Substitutions in a minibinder against a bacterial PilZ domain

The starting design is a 71-residue minibinder modelled against a bacterial PilZ domain-containing protein. Every effect on binding reported here is computed from predicted structures of the complex, and nothing is measured.

Target: MTREIVEKRRFPRHKVYTSGQLEMFDGSFPVSVEELSIEGLKIRSSGSVAPETHVAIRISVGRDIVFHGQVVWVMNMLTGEEHMYQMGLQIDAILDRGKEIIDIAEREILIQDLVVIIKRV

Starting binder: PTYYEFSFGDDVYLALEVDDEGPDLDVDVYMSDDGDEYRPITHDELREFLEEYGDDLPDEMYDLLLRYLEQ

The binder's first strand lies along a target strand, with Tyr3, Glu5 and Ser7 making backbone hydrogen bonds to target Leu78, Asn76 and Val74, respectively. Between them, binder Tyr4, Phe6 and Phe8 cover target Met77, Met75 and Trp73. A second patch, binder Asp55 to Met61, runs from the end of the first helix through a loop into the second helix and meets target Arg9, Arg13, Val72, Trp73 and Met75. Each mutant is built on and compared with the baseline, the best design so far. Substitutions always refer to the binder.

1. Tyr3Trp/Phe8Glu/Glu60Met: the binder is predicted to be far looser than the baseline. The mutant has no reliable placement on the target, so its contacts cannot be read. Previously Tyr3 paired with target Leu78, Phe8 lay against target Trp73, and Glu60 only grazed target Lys42. Putting a charge beside the tryptophan ring is a plausible cost, but the three changes cannot be separated.

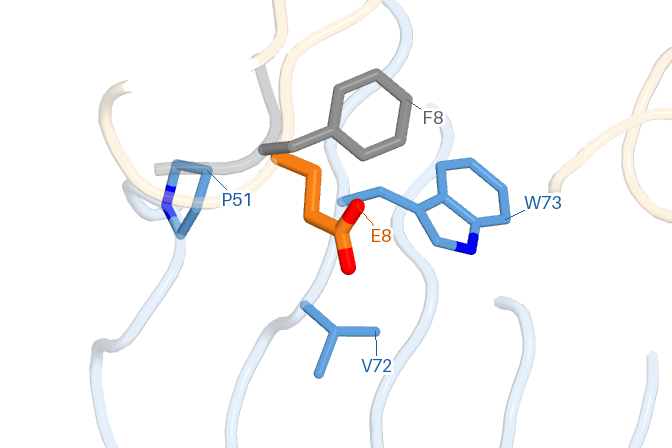
Phe8Glu with target Pro51, Val72 and Trp73; in the close-ups the old side chain is gray, the new one orange and target residues blue. In every panel, a dashed line is a polar contact in that particular model; some don't hold up in repeat predictions, and the text doesn't count them.

2. Predicted binding by the Asp56Leu mutant surpasses that of the baseline. At the end of the first helix, both residues rest against target Val72 and make a backbone-mediated hydrogen bond with target Trp73. With the contacts unchanged, the gain may come from placing a greasy side chain beside valine instead of a short carboxylate. Leu56 is carried forward.

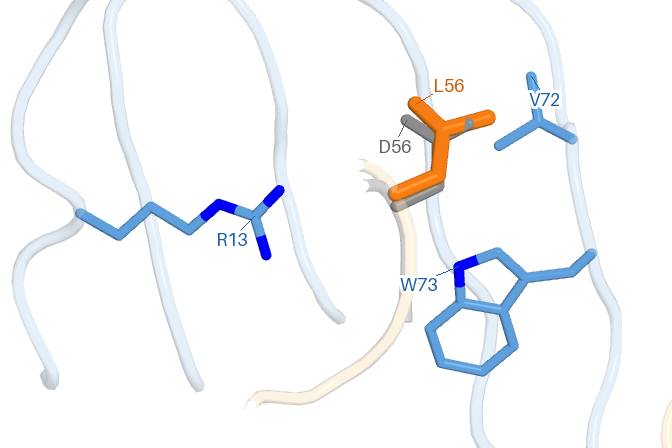
Asp56Leu with target Arg13, Val72 and Trp73.

3. Judged against the baseline, Asp59Trp is expected to diminish binding. Asp59, in the second helix, forms a salt bridge with target Arg9. Tryptophan lies against that arginine but cannot balance its charge, and binder Asp55 also loses its hydrogen bond to it. The new packing apparently does not repay the lost polar contacts.

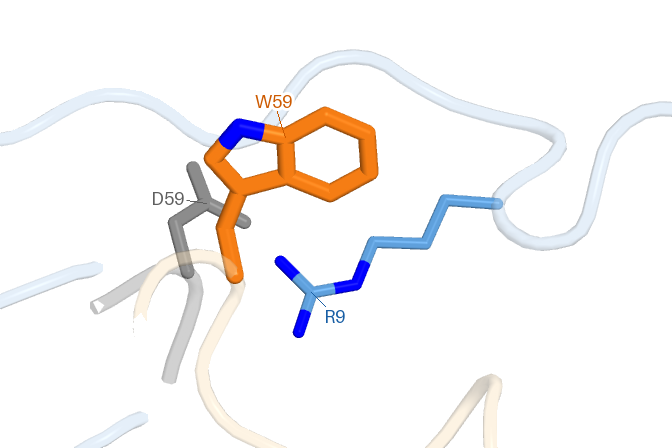
Asp59Trp with target Arg9.

4. Our model estimates that Glu5Gln leaves binding about unchanged. Glutamine keeps the strand's backbone bond to target Asn76 and the contact with target Leu78. The two side chains are of similar length, and the acid's charge seems to add nothing here. The baseline keeps Glu5.

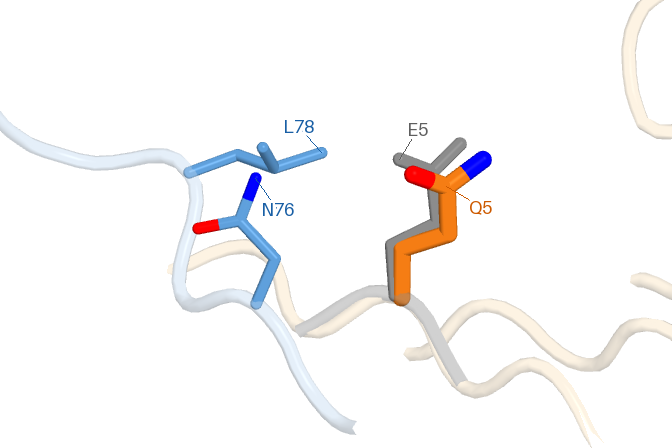
Glu5Gln with target Asn76 and Leu78.

5. Gly9Pro/Leu16Ile/Leu56Asp: the prediction is on par with the baseline. Proline settles against target Pro51 and Glu52, which glycine hardly reaches, while binder Ser7 gains target Pro51 and binder Tyr62 gains target Arg3. Position 16, in the second strand, has no lasting target contact either way, and position 56 keeps its partners. Since Asp56 alone is predicted to be weaker than Leu56, the other changes may be compensating. None is kept.

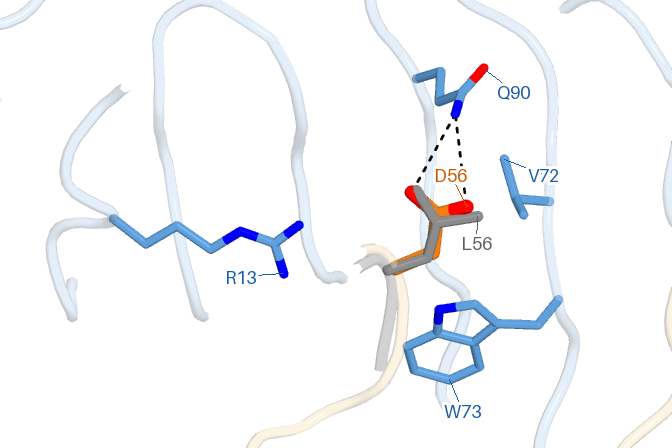
Leu56Asp with target Arg13, Val72, Trp73 and Gln90.

6. Modelled binding by Glu5Asp/Leu57Ala/Glu70Pro trails the baseline. The shorter Asp5 no longer reaches target Leu78, Ala57 keeps the loop's backbone bond to target Arg9 but not to target Arg13, and Pro70 drops a marginal contact with target Met1. Binder Phe6 and Pro58 also lose target Trp73 and Lys42, respectively. Both patches thin out, and no single substitution can be blamed.

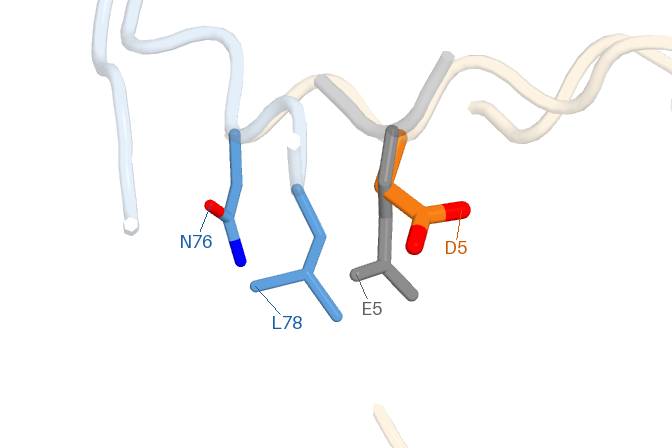
Glu5Asp with target Asn76 and Leu78.

7. Relative to the baseline, Tyr4Leu gives weaker predicted binding. The tyrosine on the first strand spans target Met75 and Met77, whereas leucine reaches only Met77. Methionine packs well against aromatic rings, and the broad ring is probably what lets one residue cover both.

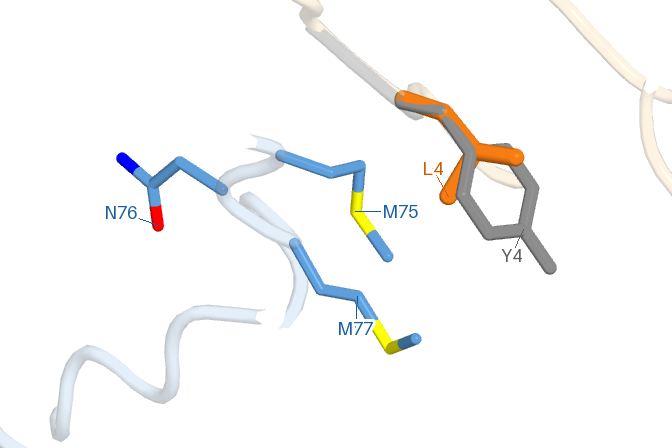
Tyr4Leu with target Met75, Asn76 and Met77.

8. The model estimates that Glu5Arg boosts binding. Arginine retains the backbone bond to target Asn76 and the packing on target Leu78, and binder Tyr53 now meets target Val72. No salt bridge appears at position 5, so its own contacts do not explain the gain. Arg5 joins the baseline.

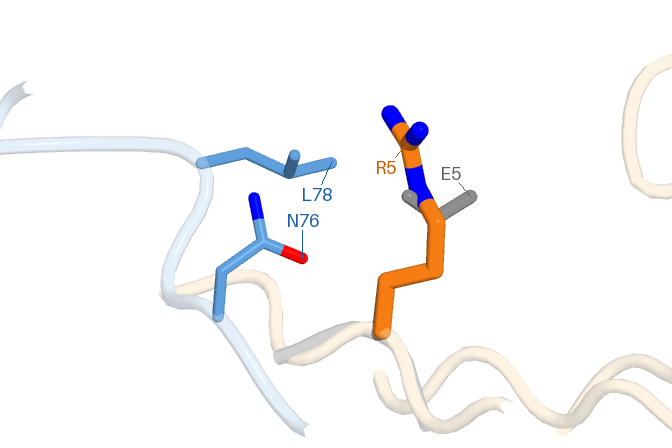
Glu5Arg with target Asn76 and Leu78.

9. Ser7Ala: the binder is predicted to be looser than the baseline. The backbone bond to target Val74 survives removal of the hydroxyl. Elsewhere, binder Asp55 leaves target Lys8, and binder Asp10 is no longer close to the like-charged target Glu52. These shifts suggest a small change in seating, but give no clear cause.

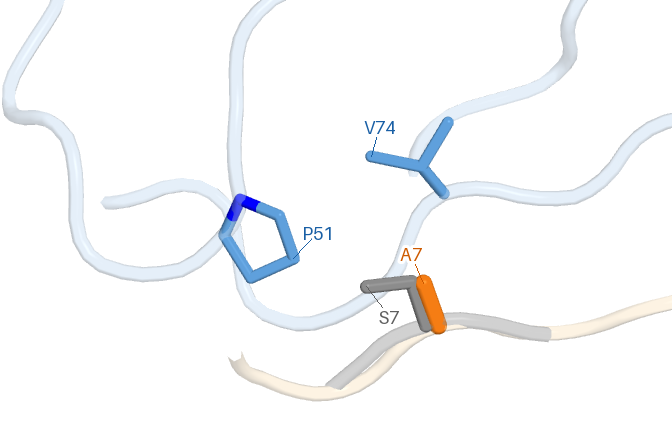
Ser7Ala with target Pro51 and Val74.

10. Computed binding by the Leu57Ile mutant resembles that of the baseline. This loop residue bonds through its backbone to target Arg9 and Arg13, and isoleucine keeps only the Arg9 bond. An aliphatic side chain of the same size seems tolerated despite that loss. Leu57 stays.

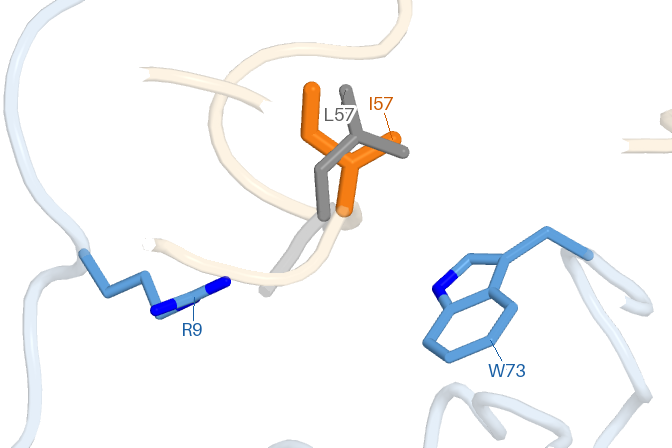
Leu57Ile with target Arg9 and Trp73.

11. Judged against the baseline, Asp10Leu is predicted to diminish binding greatly. Asp10 sits in the loop after the first strand, close to target Glu52, so removing its charge might look helpful. However, leucine finds no lasting partner, binder Tyr3 and Tyr53 lose their packing on target Leu78 and Val72, and binder Glu60 approaches the like-charged target Glu35. The loop may need a polar residue to hold its shape.

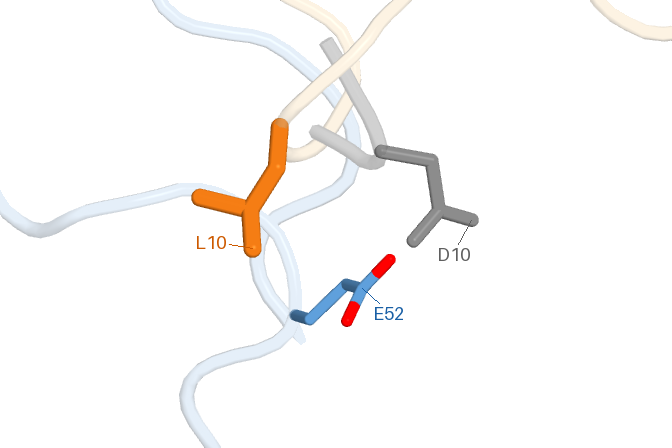
Asp10Leu with target Glu52.

12. Our model estimates that Phe8Leu/Asp10Glu/Pro58Ala weakens binding. Leu8 and Ala58 still touch target Trp73, but Ala58 lacks proline's contact with target Lys42, and Glu10 sits clear of the target. Binder Tyr53 loses target Val72, and binder Asp59 nears the acidic target Glu35. Removing two rings from around the tryptophan could account for the decline.

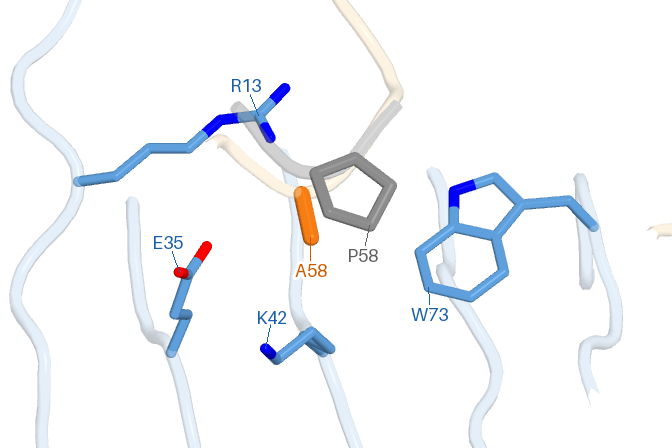
Pro58Ala with target Arg13, Glu35, Lys42 and Trp73.

13. Ser7Phe: binding is predicted to be looser than in the baseline. The ring adds contact with target Pro51 and the backbone bond to target Val74 holds, but binder Tyr53 loses target Val72 and binder Leu57 loses its bond to target Arg13. Alanine also falls short here, which suggests a preference for serine's small polar side chain.

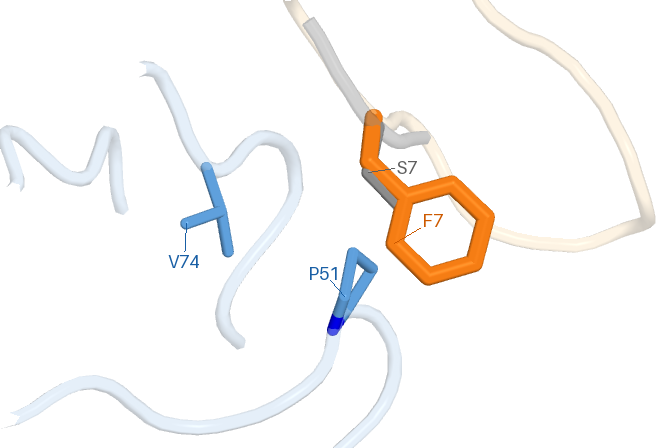
Ser7Phe with target Pro51 and Val74.

14. Predicted binding by the Asp10Glu mutant matches the baseline. Glutamate moves the charge away from target Glu52 and makes no lasting contact, yet brings no benefit. Leucine also escapes that repulsion and fares far worse, so polarity in this loop probably matters more. The result also points to Phe8Leu or Pro58Ala as the likelier cost in mutant 12. Asp10 stays.

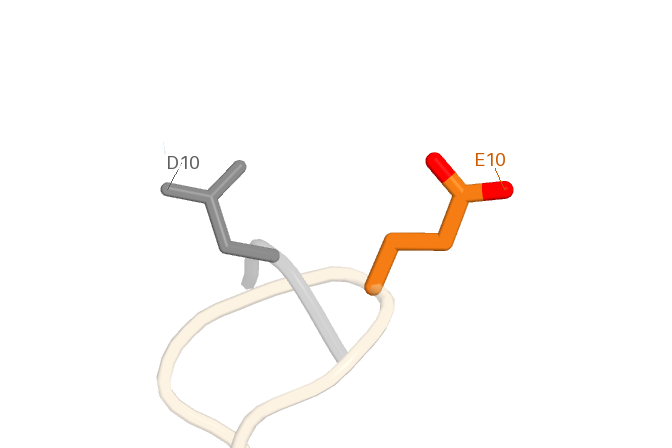
Asp10Glu, with the old binder laid onto the new pose and no target residue close enough to be drawn.

15. Against the baseline, Phe6Tyr/Phe8Met/Asp10Pro confers weaker predicted binding. Tyr6 still covers target Trp73 and Met75, Met8 still meets target Trp73, and Pro10 only brushes target Glu52. Binder Tyr53 loses target Val72. The contacts change too little to identify a cause, although losing the ring at 8 or the acid at 10 would fit earlier mutants.

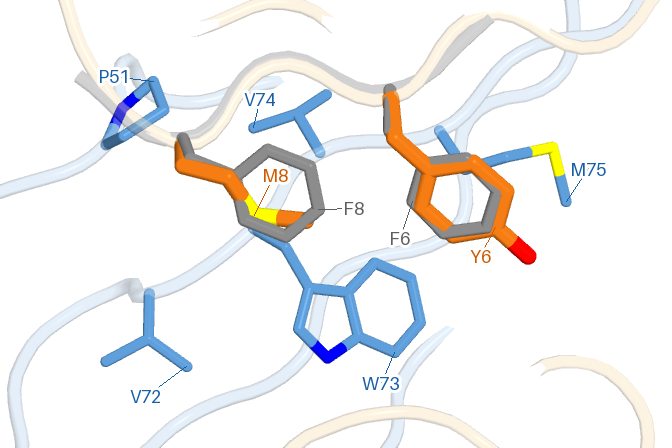
Phe6Tyr and Phe8Met with target Pro51, Val72, Trp73, Val74 and Met75.

16. The model estimates that Tyr3Val/Arg5Gln/Leu56Lys improves binding. Valine, a branched residue well suited to strands, keeps the backbone bond and packing at target Leu78 and adds target Thr79. Gln5 and Lys56 retain their predecessors' contacts, and lysine's hydrocarbon stem may stand in for leucine against target Val72. Val3 makes the only new contact, but its contribution is not isolated. All three are carried forward.

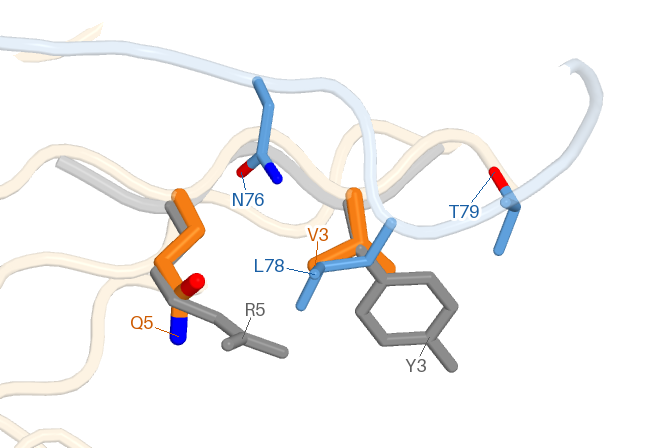
Tyr3Val and Arg5Gln with target Asn76, Leu78 and Thr79.

17. Leu57His: the binder is predicted to be far looser than the baseline. Both backbone bonds to target Arg9 and Arg13 persist. Binder Leu50 gains target Ile5, while binder Asp59 comes near the like-charged target Glu35. These changes hardly explain so large a drop. Given that isoleucine is tolerated, the loop may depend on an aliphatic side chain that a polar ring cannot replace.

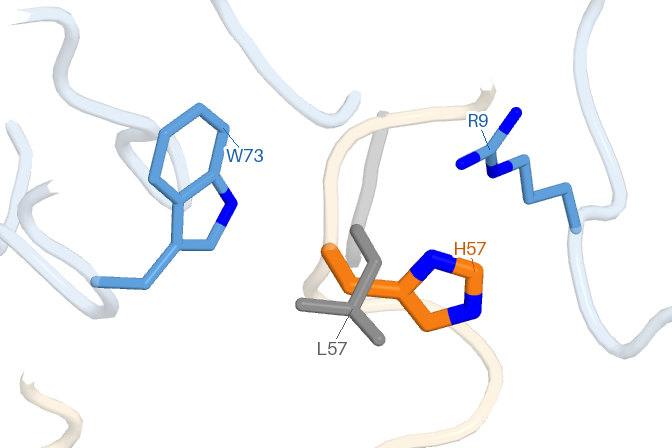
Leu57His with target Arg9 and Trp73.

18. Modelled binding by Gln5Glu/Glu51Thr/Asp59Glu falls far behind the baseline. Glu5 keeps its contacts with target Asn76 and Leu78, and Thr51, in the first helix, gives up a faint contact with target Lys8. Glu59 retains the negative charge but loses the salt bridge to target Arg9. Because Glu and Gln were equivalent at position 5 earlier, the broken bridge is the leading suspect, though not an isolated one.

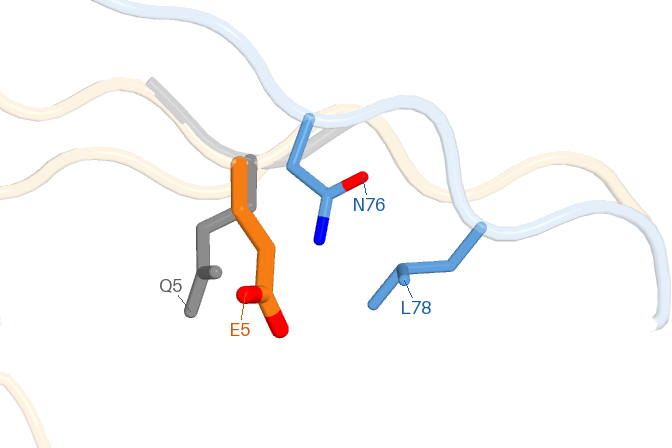
Gln5Glu with target Asn76 and Leu78.

19. Judged against the baseline, Phe6Met/Gly9Pro/Tyr62Val is expected to improve binding. Met6 keeps target Met75 but releases target Trp73, which binder Leu57 now meets. Pro9 again rests on target Pro51 and Glu52, and neither residue at 62 has a lasting target contact. Binder Met61 gains target Met75 and binder Arg47 gains target Met1. Repacking around the tryptophan and a stiffer strand end may both help. All three are kept.

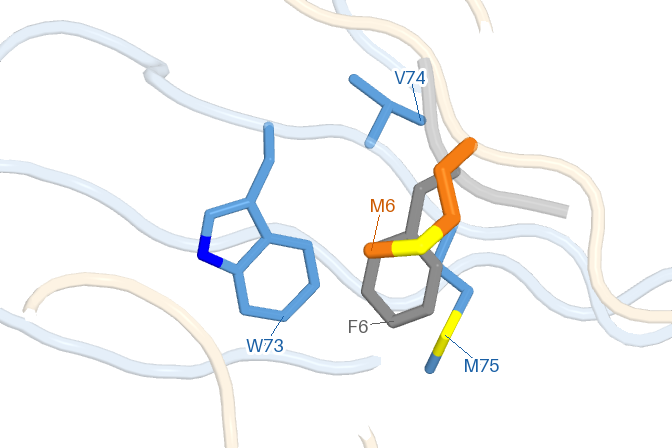
Phe6Met with target Trp73, Val74 and Met75.

Mutant 19 is the best design overall, with a confidently modelled interface and predicted binding far better than the start. Its net changes are Tyr3Val/Glu5Gln/Phe6Met/Gly9Pro/Asp56Lys/Tyr62Val.

Final binder: PTVYQMSFPDDVYLALEVDDEGPDLDVDVYMSDDGDEYRPITHDELREFLEEYGDKLPDEMVDLLLRYLEQ

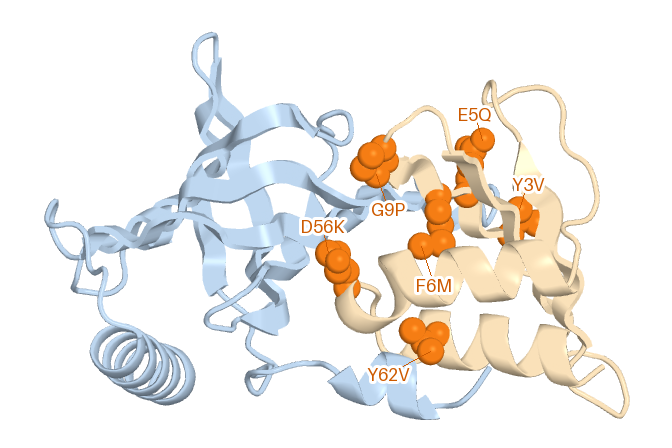
The whole final complex, with the target pale blue, the binder pale orange and side chains that differ from the start as orange spheres.

The predictions favor a binder strand that pairs through positions 3, 5 and 7 with target Leu78, Asn76 and Val74. They favor a side chain at 5 long enough to reach target Leu78, serine at 7, and a broad aromatic at 4 across target Met75 and Met77. Val3, Met6 and Pro9 suit this strand, though each is supported only in combination. Every mutant that replaces Phe8 or Pro58 beside target Trp73 fares worse, always with other changes present.

In the second patch, the predictions favor a hydrocarbon surface at binder position 56 against target Val72, leucine or isoleucine at 57, and aspartate at 59 to pair with target Arg9. They argue against histidine at 57, breaking that salt bridge, and replacing the loop acid at binder position 10 with leucine, even though it sits near an acid on the target.